The nanobody studied here covers a patch of shikimate kinase made of two helical stretches, their neighbouring loops and a little strand, where hydrophobic side chains lie beside charged ones. Structures and outcomes alike are computed, not measured: each effect reflects how a modelled interface is rated.

Target sequence: MNITLIGMAGAGKSAVGRKIAEILDYQFIDIDRIIAVKDSPQKLIDQFGEKHWLAKEARTVLKLKNISNSIISPGGSIIYSPRAMKFLKNISKIIFLDANPFIIKQRININSRGIIGLKIKSFEEVYDERRPLYKKYADIIIESENKNIAEISREILNLIKYK

Starting nanobody: QVQLQESGGGLVQPGGSLRLSCIASGRTSSLESMGWFRQVPGKERTFVSGISWRSGRTYYVNSVKGRFTISRDRAKNTVYLQMNSLKPEDTAVYYCAAQLLHILETYWGQGTQVTVSS

Co-folded model of the target and the binder:
């Protein structure tokens, strides 16, 4: 079984994903780290543009053929690619980690995380645009406000084990 | 750069209502959002509700949806939290929070006590 974690940057995808992968003895696949080996996602987006990043992200996801027992953590903008999302839905259970803008801004610097759309939209506008798409693609939605990594991880493990 | 002053807390019976207010002063021209958090002694501060300053879009934790309503008056730099159908588990110190454009730091008020007890 594969699990894909989706949600905004700062929603806890990497921390939860690593924790669950450790517990299940699963591989953890961080899409941003595959693309952005030396430089941050923000630097690559600044240098090559948002369109380039989105295309590379989708292409990287589509190359994940023949994987099993993996936790996949794509970037927050992956939901803009219907083809990549269809592929992920076919190979995995998709879990949306839902965190509101107030919580995310306490966790991270939103201006340095490679968040697509911030050149012309506020962070709240980006969140409001994306949340319906996350909900559309998700098999499971976890509200992550006011929960720590251990609590979120436990909730996910319970839901996937008895479904 | 921004100061926050809460008011409106108090003691109420279960099922009662309170309205919290928070006035922002100082460099308020770059307000992006305002909201409310609450804290029970011995636990971490938790999110309750928030509102985008420009768009008016609102956010709520599930436990307060349908009971609490956040609103803003931009002319007065004030955010309100109407709390209806109050329950004992709503007992906490309520903190006003503000977030500014281009500033990572969250600004906090001093807190106002809400106690729901029979």
């Amino acid at each position: 079984m594969n699990i894909t974690l989706i949600g905004m940057a700062g929603a806890g995808k990497s921390a939860v994903g690593r924790k669950i992968a450790e517990i299940l003895d699963y591989q953890f696949i961080d899409i941003d780290r595959i693309i952005a080996v030396k430089d941050s996602p923000q630097k690559l987006i600044d240098q090559f543009g948002e369109k380039h990043w989105l295309a590379k992200e989708a292409r990287t996801v589509l190359k994940l053929k023949n994987i099993s027992n993996s936790i996949i953590s794509p970037g927050g903008s992956i939901i803009y690619s219907p083809r990549a999302m269809k592929f992920l839905k076919n190979i995995s259970k998709i879990i949306f980690l839902d965190a509101n803008p107030f919580i995310i801004k306490q966790r991270i610097n939103i201006n340095s995380r490679g968040i697509i759309g911030l050149k012309i939209k506020s962070f709240e506008e980006v969140y409001d645009e994306r949340r319906p798409l996350y909900k559309k693609y998700a098999d499971i939605i976890i509200e992550s406000e006011n929960k720590n990594i251990a609590e979120i991880s436990r909730e996910i493990l319970n839901l996937i084990k008895y479904k | 750069q921004v100061q926050l002053q809460e008011s409106g807390g108090g003691l109420v019976q279960p099922g009662g209502s309170l309205r919290l207010s928070c006035i922002a002063s100082g460099r308020t021209s770059s307000l992006e959002s305002m909201g409310w958090f609450r804290q029970v002694p011995g636990k971490e501060r938790t999110f309750v509700s928030g509102i985008s300053w420009r768009s008016g879009r609102t956010y709520y934790v599930n436990s307060v949806k349908g009971r609490f309503t956040i609103s803003r008056d931009r002319a007065k730099n004030t955010v309100y939290l109407q709390m209806n159908s109050l329950k004992p588990e709503d007992t906490a110190v309520y903190y006003c929070a503000a977030q500014l454009l281009h500033i990572l730091e969250t600004y906090w008020g001093q807190g106002t006590q809400v106690t729901v007890s029979s």

Numbering runs sequentially along each chain rather than by an antibody scheme. At the start, the binder's S33, F37, F47 and Q99 gather around the target's F102. Binder E32, R54 and R57 form salt bridges with the target's K105, E125 and D128, respectively. Each candidate adds one swap to the best design so far and is compared with that design.

What does L104→P do in the binder's CDR3?

Result: The swap is predicted to be advantageous. Proline rests against the target's N109, as leucine did, but the surrounding loop gains backbone hydrogen bonds, from binder L100 and I103 to target K105 and from binder H102 to target N111. Proline restricts the backbone, so it may hold the loop in a shape suited to these bonds. Binder F37 and R57 lose some packing elsewhere. This candidate becomes the best design so far.

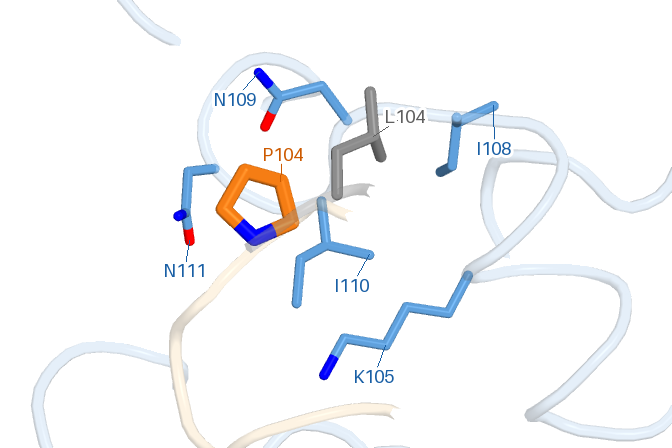
L104→P beside target K105 and I108 through N111, with the old side chain gray, the new one orange and target residues blue. In every panel, a dashed line is a polar contact in that particular model; the text counts only contacts that most of the models share.

How does S55→R fare in CDR2?

Result: It is predicted to be tolerated, with no real change. Serine has no steady contact with the target, whereas arginine forms a salt bridge with the target's D128. The charges suit each other, but an exposed salt bridge competes with water and may add little. The swap is not kept.

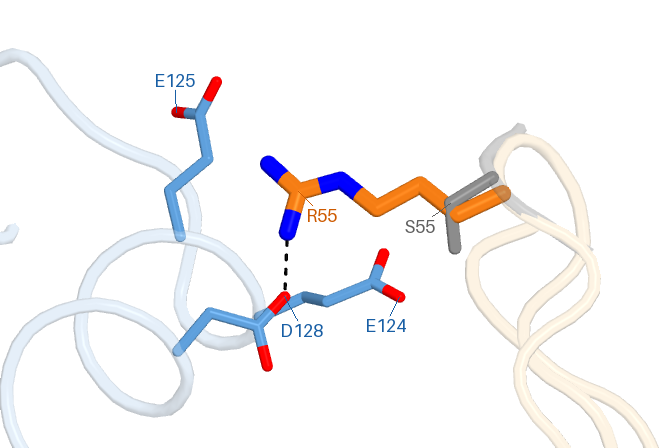
S55→R with target E124, E125 and D128.

What follows from H102→N in CDR3?

Result: The predicted effect is neutral. Histidine's backbone hydrogen bond to the target's N111 gives way to a glancing contact, and the bond from binder I103 to target K105 also goes. Binder F37 regains packing on the target's I103, which may offset these losses. Histidine stays.

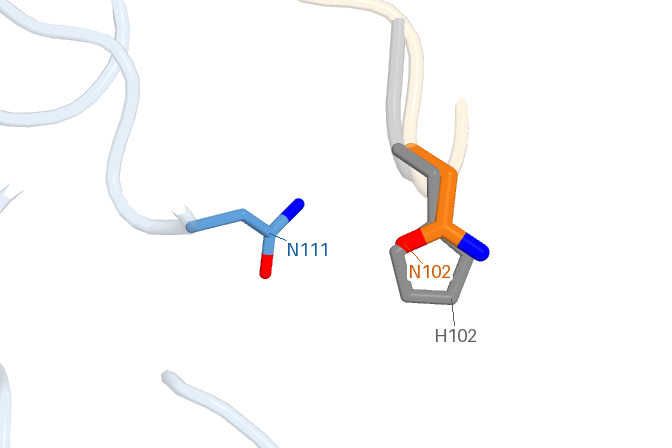
H102→N near target N111, with the old binder laid onto the new pose.

What is the effect of Y59→V in CDR2?

Result: This candidate is predicted to suffer: the swap is damaging. Tyrosine lies against the target's N100 and P101, while valine reaches only N100. Aromatic rings stack well on proline, and losing that contact probably costs more than binder F37 and R57 recover through added packing. Tyrosine is retained.

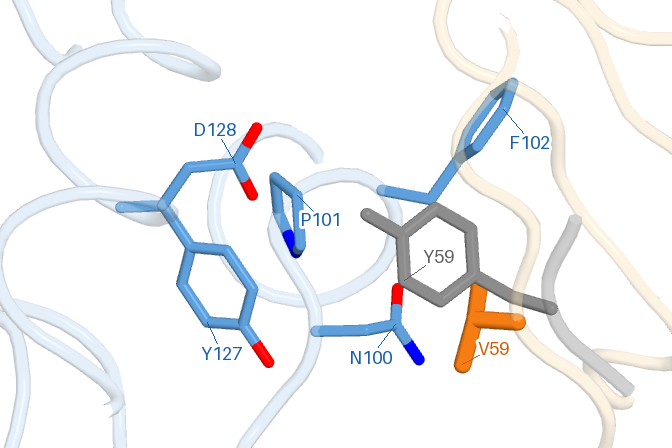
Y59→V with target N100, P101, F102, Y127 and D128.

And Y59→K, at the same position?

Result: Lysine is predicted to be severely damaging. The model no longer places the binder with any confidence, so there are no new contacts to interpret. A flexible, charged chain is plausibly a poor substitute for a flat ring against the target's N100 and P101. The swap is dropped.

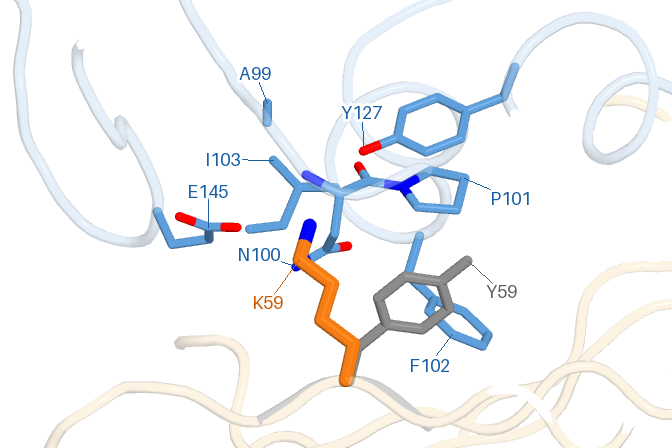
Y59→K laid onto the earlier design's pose, near target A99 through I103, Y127 and E145.

What happens with S33→N in CDR1?

Result: The swap is predicted to be tolerated, bringing no clear gain. Asparagine touches the target's F102 just as serine does, and binder S55 picks up a hydrogen bond to the target's E124. Exchanging one small polar side chain for another seems to leave the fit much the same, and serine stays.

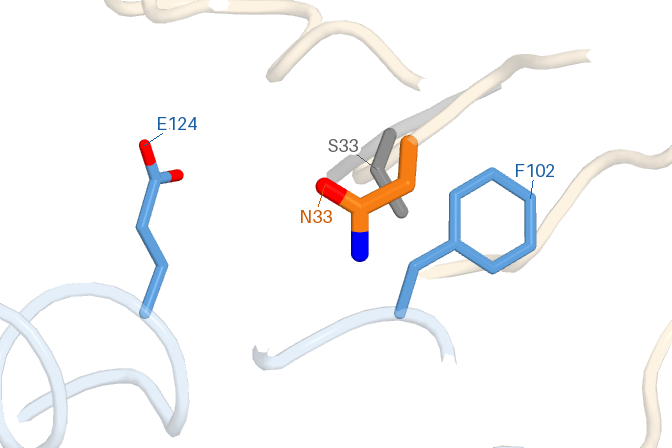
S33→N with target F102 and E124.

How does S33→T compare?

Result: Threonine, too, is predicted to be neutral. It preserves the hydroxyl and adds a methyl group, but the target's F102 remains its only packing partner and nothing shifts elsewhere. The best design so far stands.

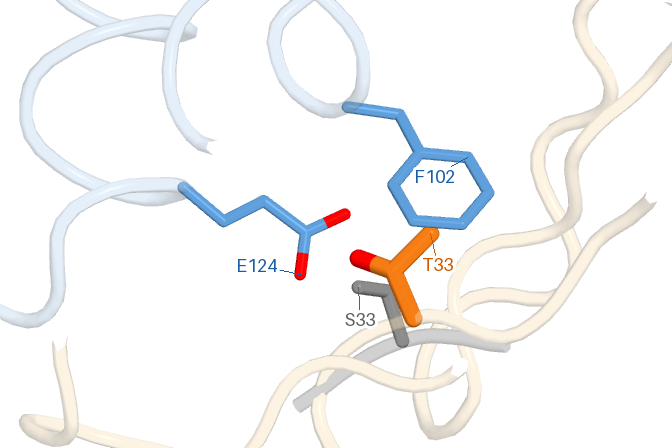
S33→T with target F102 and E124.

What does T106→V do in CDR3?

Result: The prediction is that it is strongly damaging. Threonine only grazes the target's K105 and Q106, and valine grazes just Q106, but the wider loop changes. Binder Q99, L100 and H102 lose their hydrogen bonds to target F102, K105 and N111, respectively, and binder R57 ends up near the like-charged target R131. Since valine has almost the shape of threonine, the missing hydroxyl may be what supports the loop's conformation. Threonine is kept.

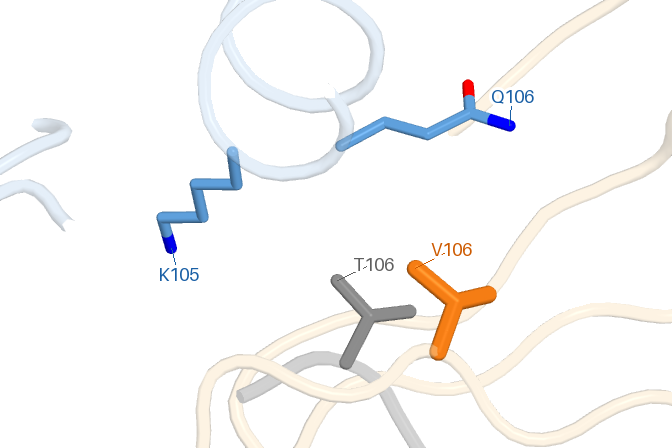
T106→V with target K105 and Q106.

What comes of I103→V, also in CDR3?

Result: Essentially no change is predicted. Both residues bond to the target's K105 through the backbone, which probably explains why trimming one carbon from the side chain is tolerated. The swap is not carried forward.

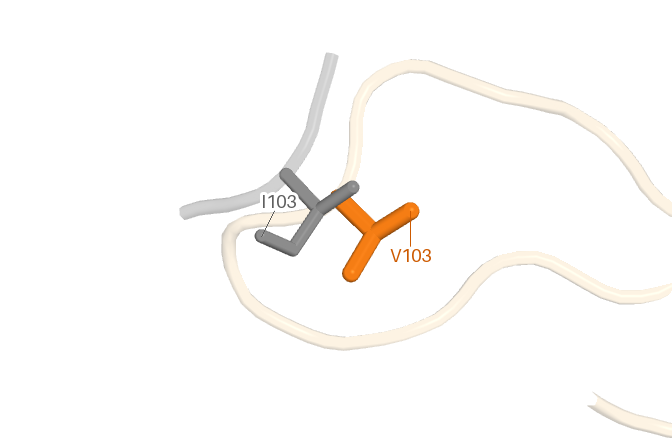
I103→V, with no target residue close enough to be drawn.

How does the interface respond to G50→L in CDR2?

Result: The larger residue is predicted to be tolerated, without improving the design. Glycine scarcely meets the target's F102, whereas leucine presses against N100, P101 and F102. However, binder S33 loses its contact with target F102, and binder F47 loses both F102 and I103 while picking up E145. Despite further packing by binder F37 and Y59, leucine appears mostly to redistribute contact among its neighbours. Glycine stays.

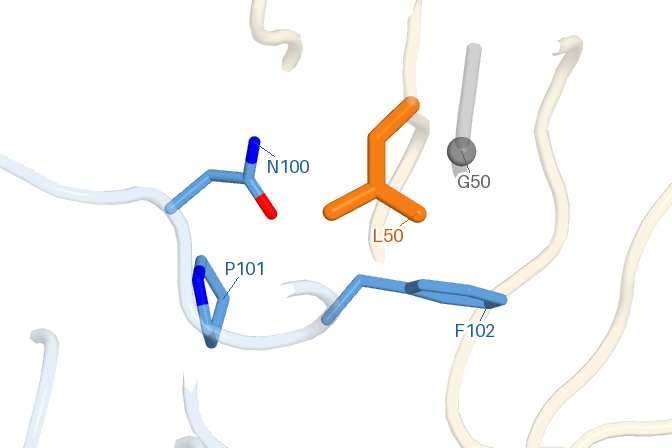
G50→L with target N100, P101 and F102.

What about S33→V in CDR1?

Result: Valine is predicted to be damaging. It sits against the target's F102 as serine does, so the contacts do not explain the decline. Given that threonine is tolerated, one possibility is that valine gives up a polar group without reaching any new surface. It is not adopted.

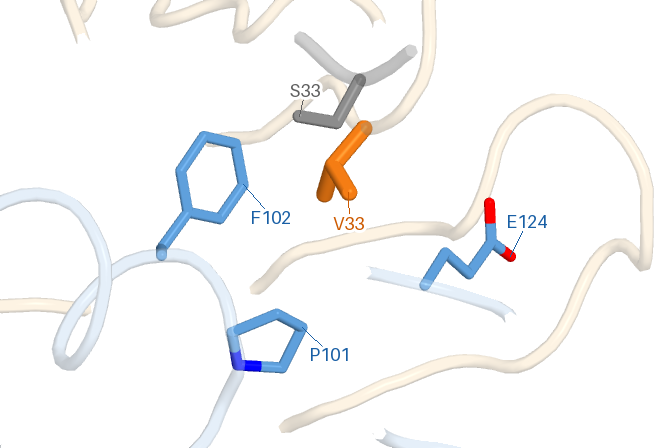
S33→V with target P101, F102 and E124.

What does T106→Y bring to CDR3?

Result: This swap is predicted to be damaging. Tyrosine makes far more contact than threonine's light touch, packing against the target's F102, K105 and Q106 and hydrogen bonding to the F102 backbone. Yet binder E32 loses its salt bridge with target K105, and binder S52 its hydrogen bond to target E124. The bulky ring may disturb interactions worth more than those gained here and elsewhere. Threonine remains.

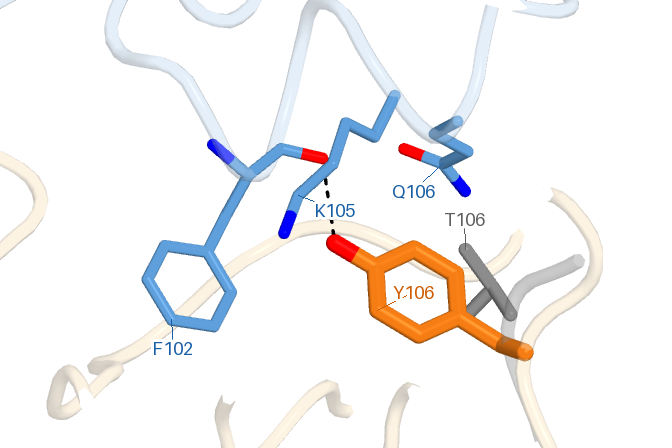
T106→Y with target F102, K105 and Q106.

How does S33→F fare in CDR1?

Result: Phenylalanine is predicted to be highly advantageous. Where serine touches only the target's F102, the ring spans P101, F102 and E124, linking both helical stretches. Binder E32 gives up packing on target E124, and binder S55 gains a hydrogen bond to it. That bond also appears with the neutral S33→N, so the broader packing is the likelier cause. Reach and shape seem to matter beyond hydrophobicity, since valine is damaging here. This is now the best design so far, carrying L104→P + S33→F.

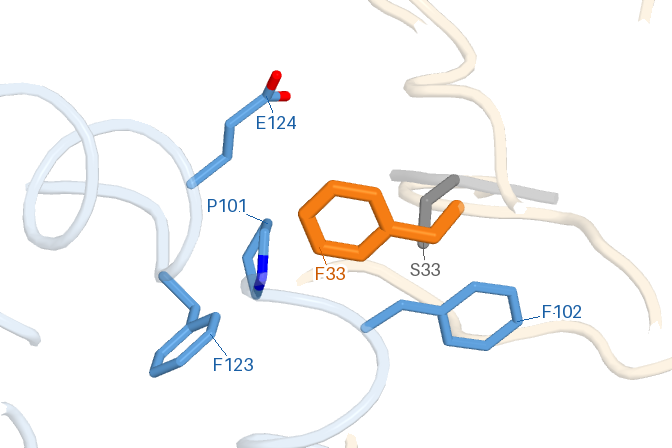
S33→F with target P101, F102, F123 and E124.

What is the effect of E32→M, one position away?

Result: A heavily damaging effect is predicted. Glutamate forms a salt bridge with the target's K105 and hydrogen bonds to the backbone of F123 and E124. Methionine lies against K105 and F123 but cannot replace those polar interactions. Contacts from binder F47, H102 and P104 are lost too. The carboxylate appears to be an anchor whose value outweighs its closeness to the negative target E124, and it is kept.

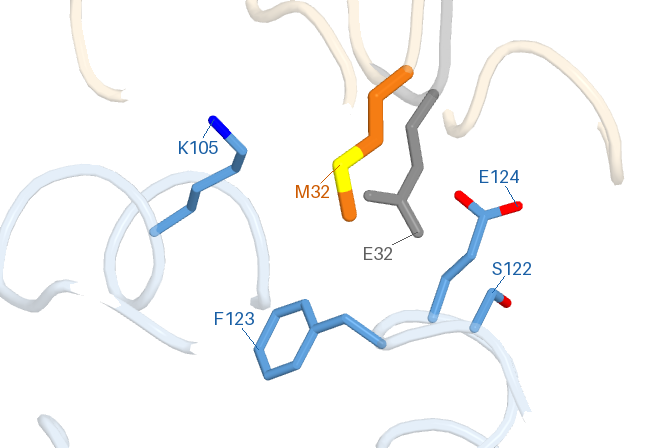
E32→M with target K105, S122, F123 and E124.

What does Y59→F do in CDR2?

Result: Removing the hydroxyl is predicted to be tolerated, with no appreciable difference. Phenylalanine covers the target's N100 and P101 just as tyrosine does. Together with the valine and lysine candidates, this suggests that the ring is what counts. Tyrosine stays.

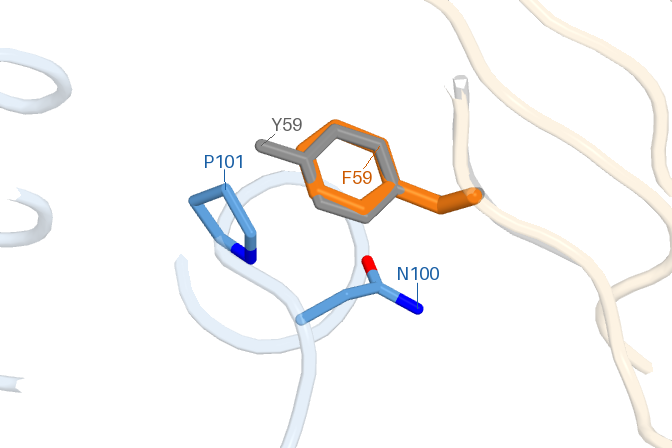
Y59→F with target N100 and P101.

How does H102→N behave now that the binder carries F33?

Result: Once again the swap is predicted to be neutral. This time asparagine preserves the backbone hydrogen bond to the target's N111, while binder E32 loses its bond to the target's F123 backbone. Histidine's ring seems dispensable in both settings, but nothing is gained by replacing it, so the swap is not kept.

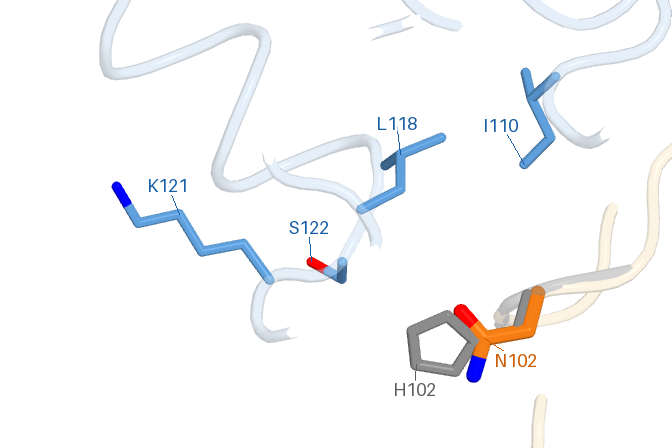
H102→N with target I110, L118, K121 and S122.

The best design overall carries L104→P + S33→F. It is predicted to be far better than the starting nanobody, and its interface is modelled with confidence.

Final sequence: QVQLQESGGGLVQPGGSLRLSCIASGRTSSLEFMGWFRQVPGKERTFVSGISWRSGRTYYVNSVKGRFTISRDRAKNTVYLQMNSLKPEDTAVYYCAAQLLHIPETYWGQGTQVTVSS

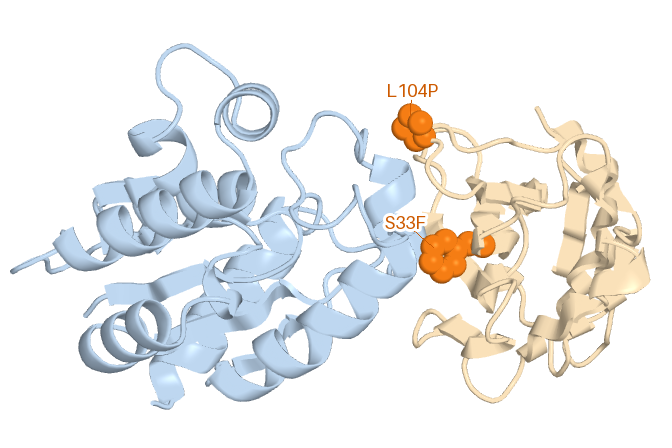
The whole final complex, with the target pale blue, the binder pale orange and the side chains that differ from the start as orange spheres.

The predictions favor a binder that surrounds the target's P101 and F102 with aromatic rings: phenylalanine at binder position 33 and tyrosine or phenylalanine at 59, alongside framework F37 and F47, which no candidate alters. They favor glutamate at 32, facing the target's K105 and the backbone of F123 and E124. In CDR3, they favor proline at 104 and threonine at 106, which appear to support the loop's hydrogen bonds to target F102, K105 and N111. Binder positions 50, 55, 102 and 103 accept the swaps tried without benefit.

The predictions disfavor valine at binder position 33, valine or lysine at 59, methionine in place of the charge at 32, and valine or tyrosine at 106. On this surface, added contact looks most useful when it reaches more of the target while leaving the existing packing and polar anchors largely in place.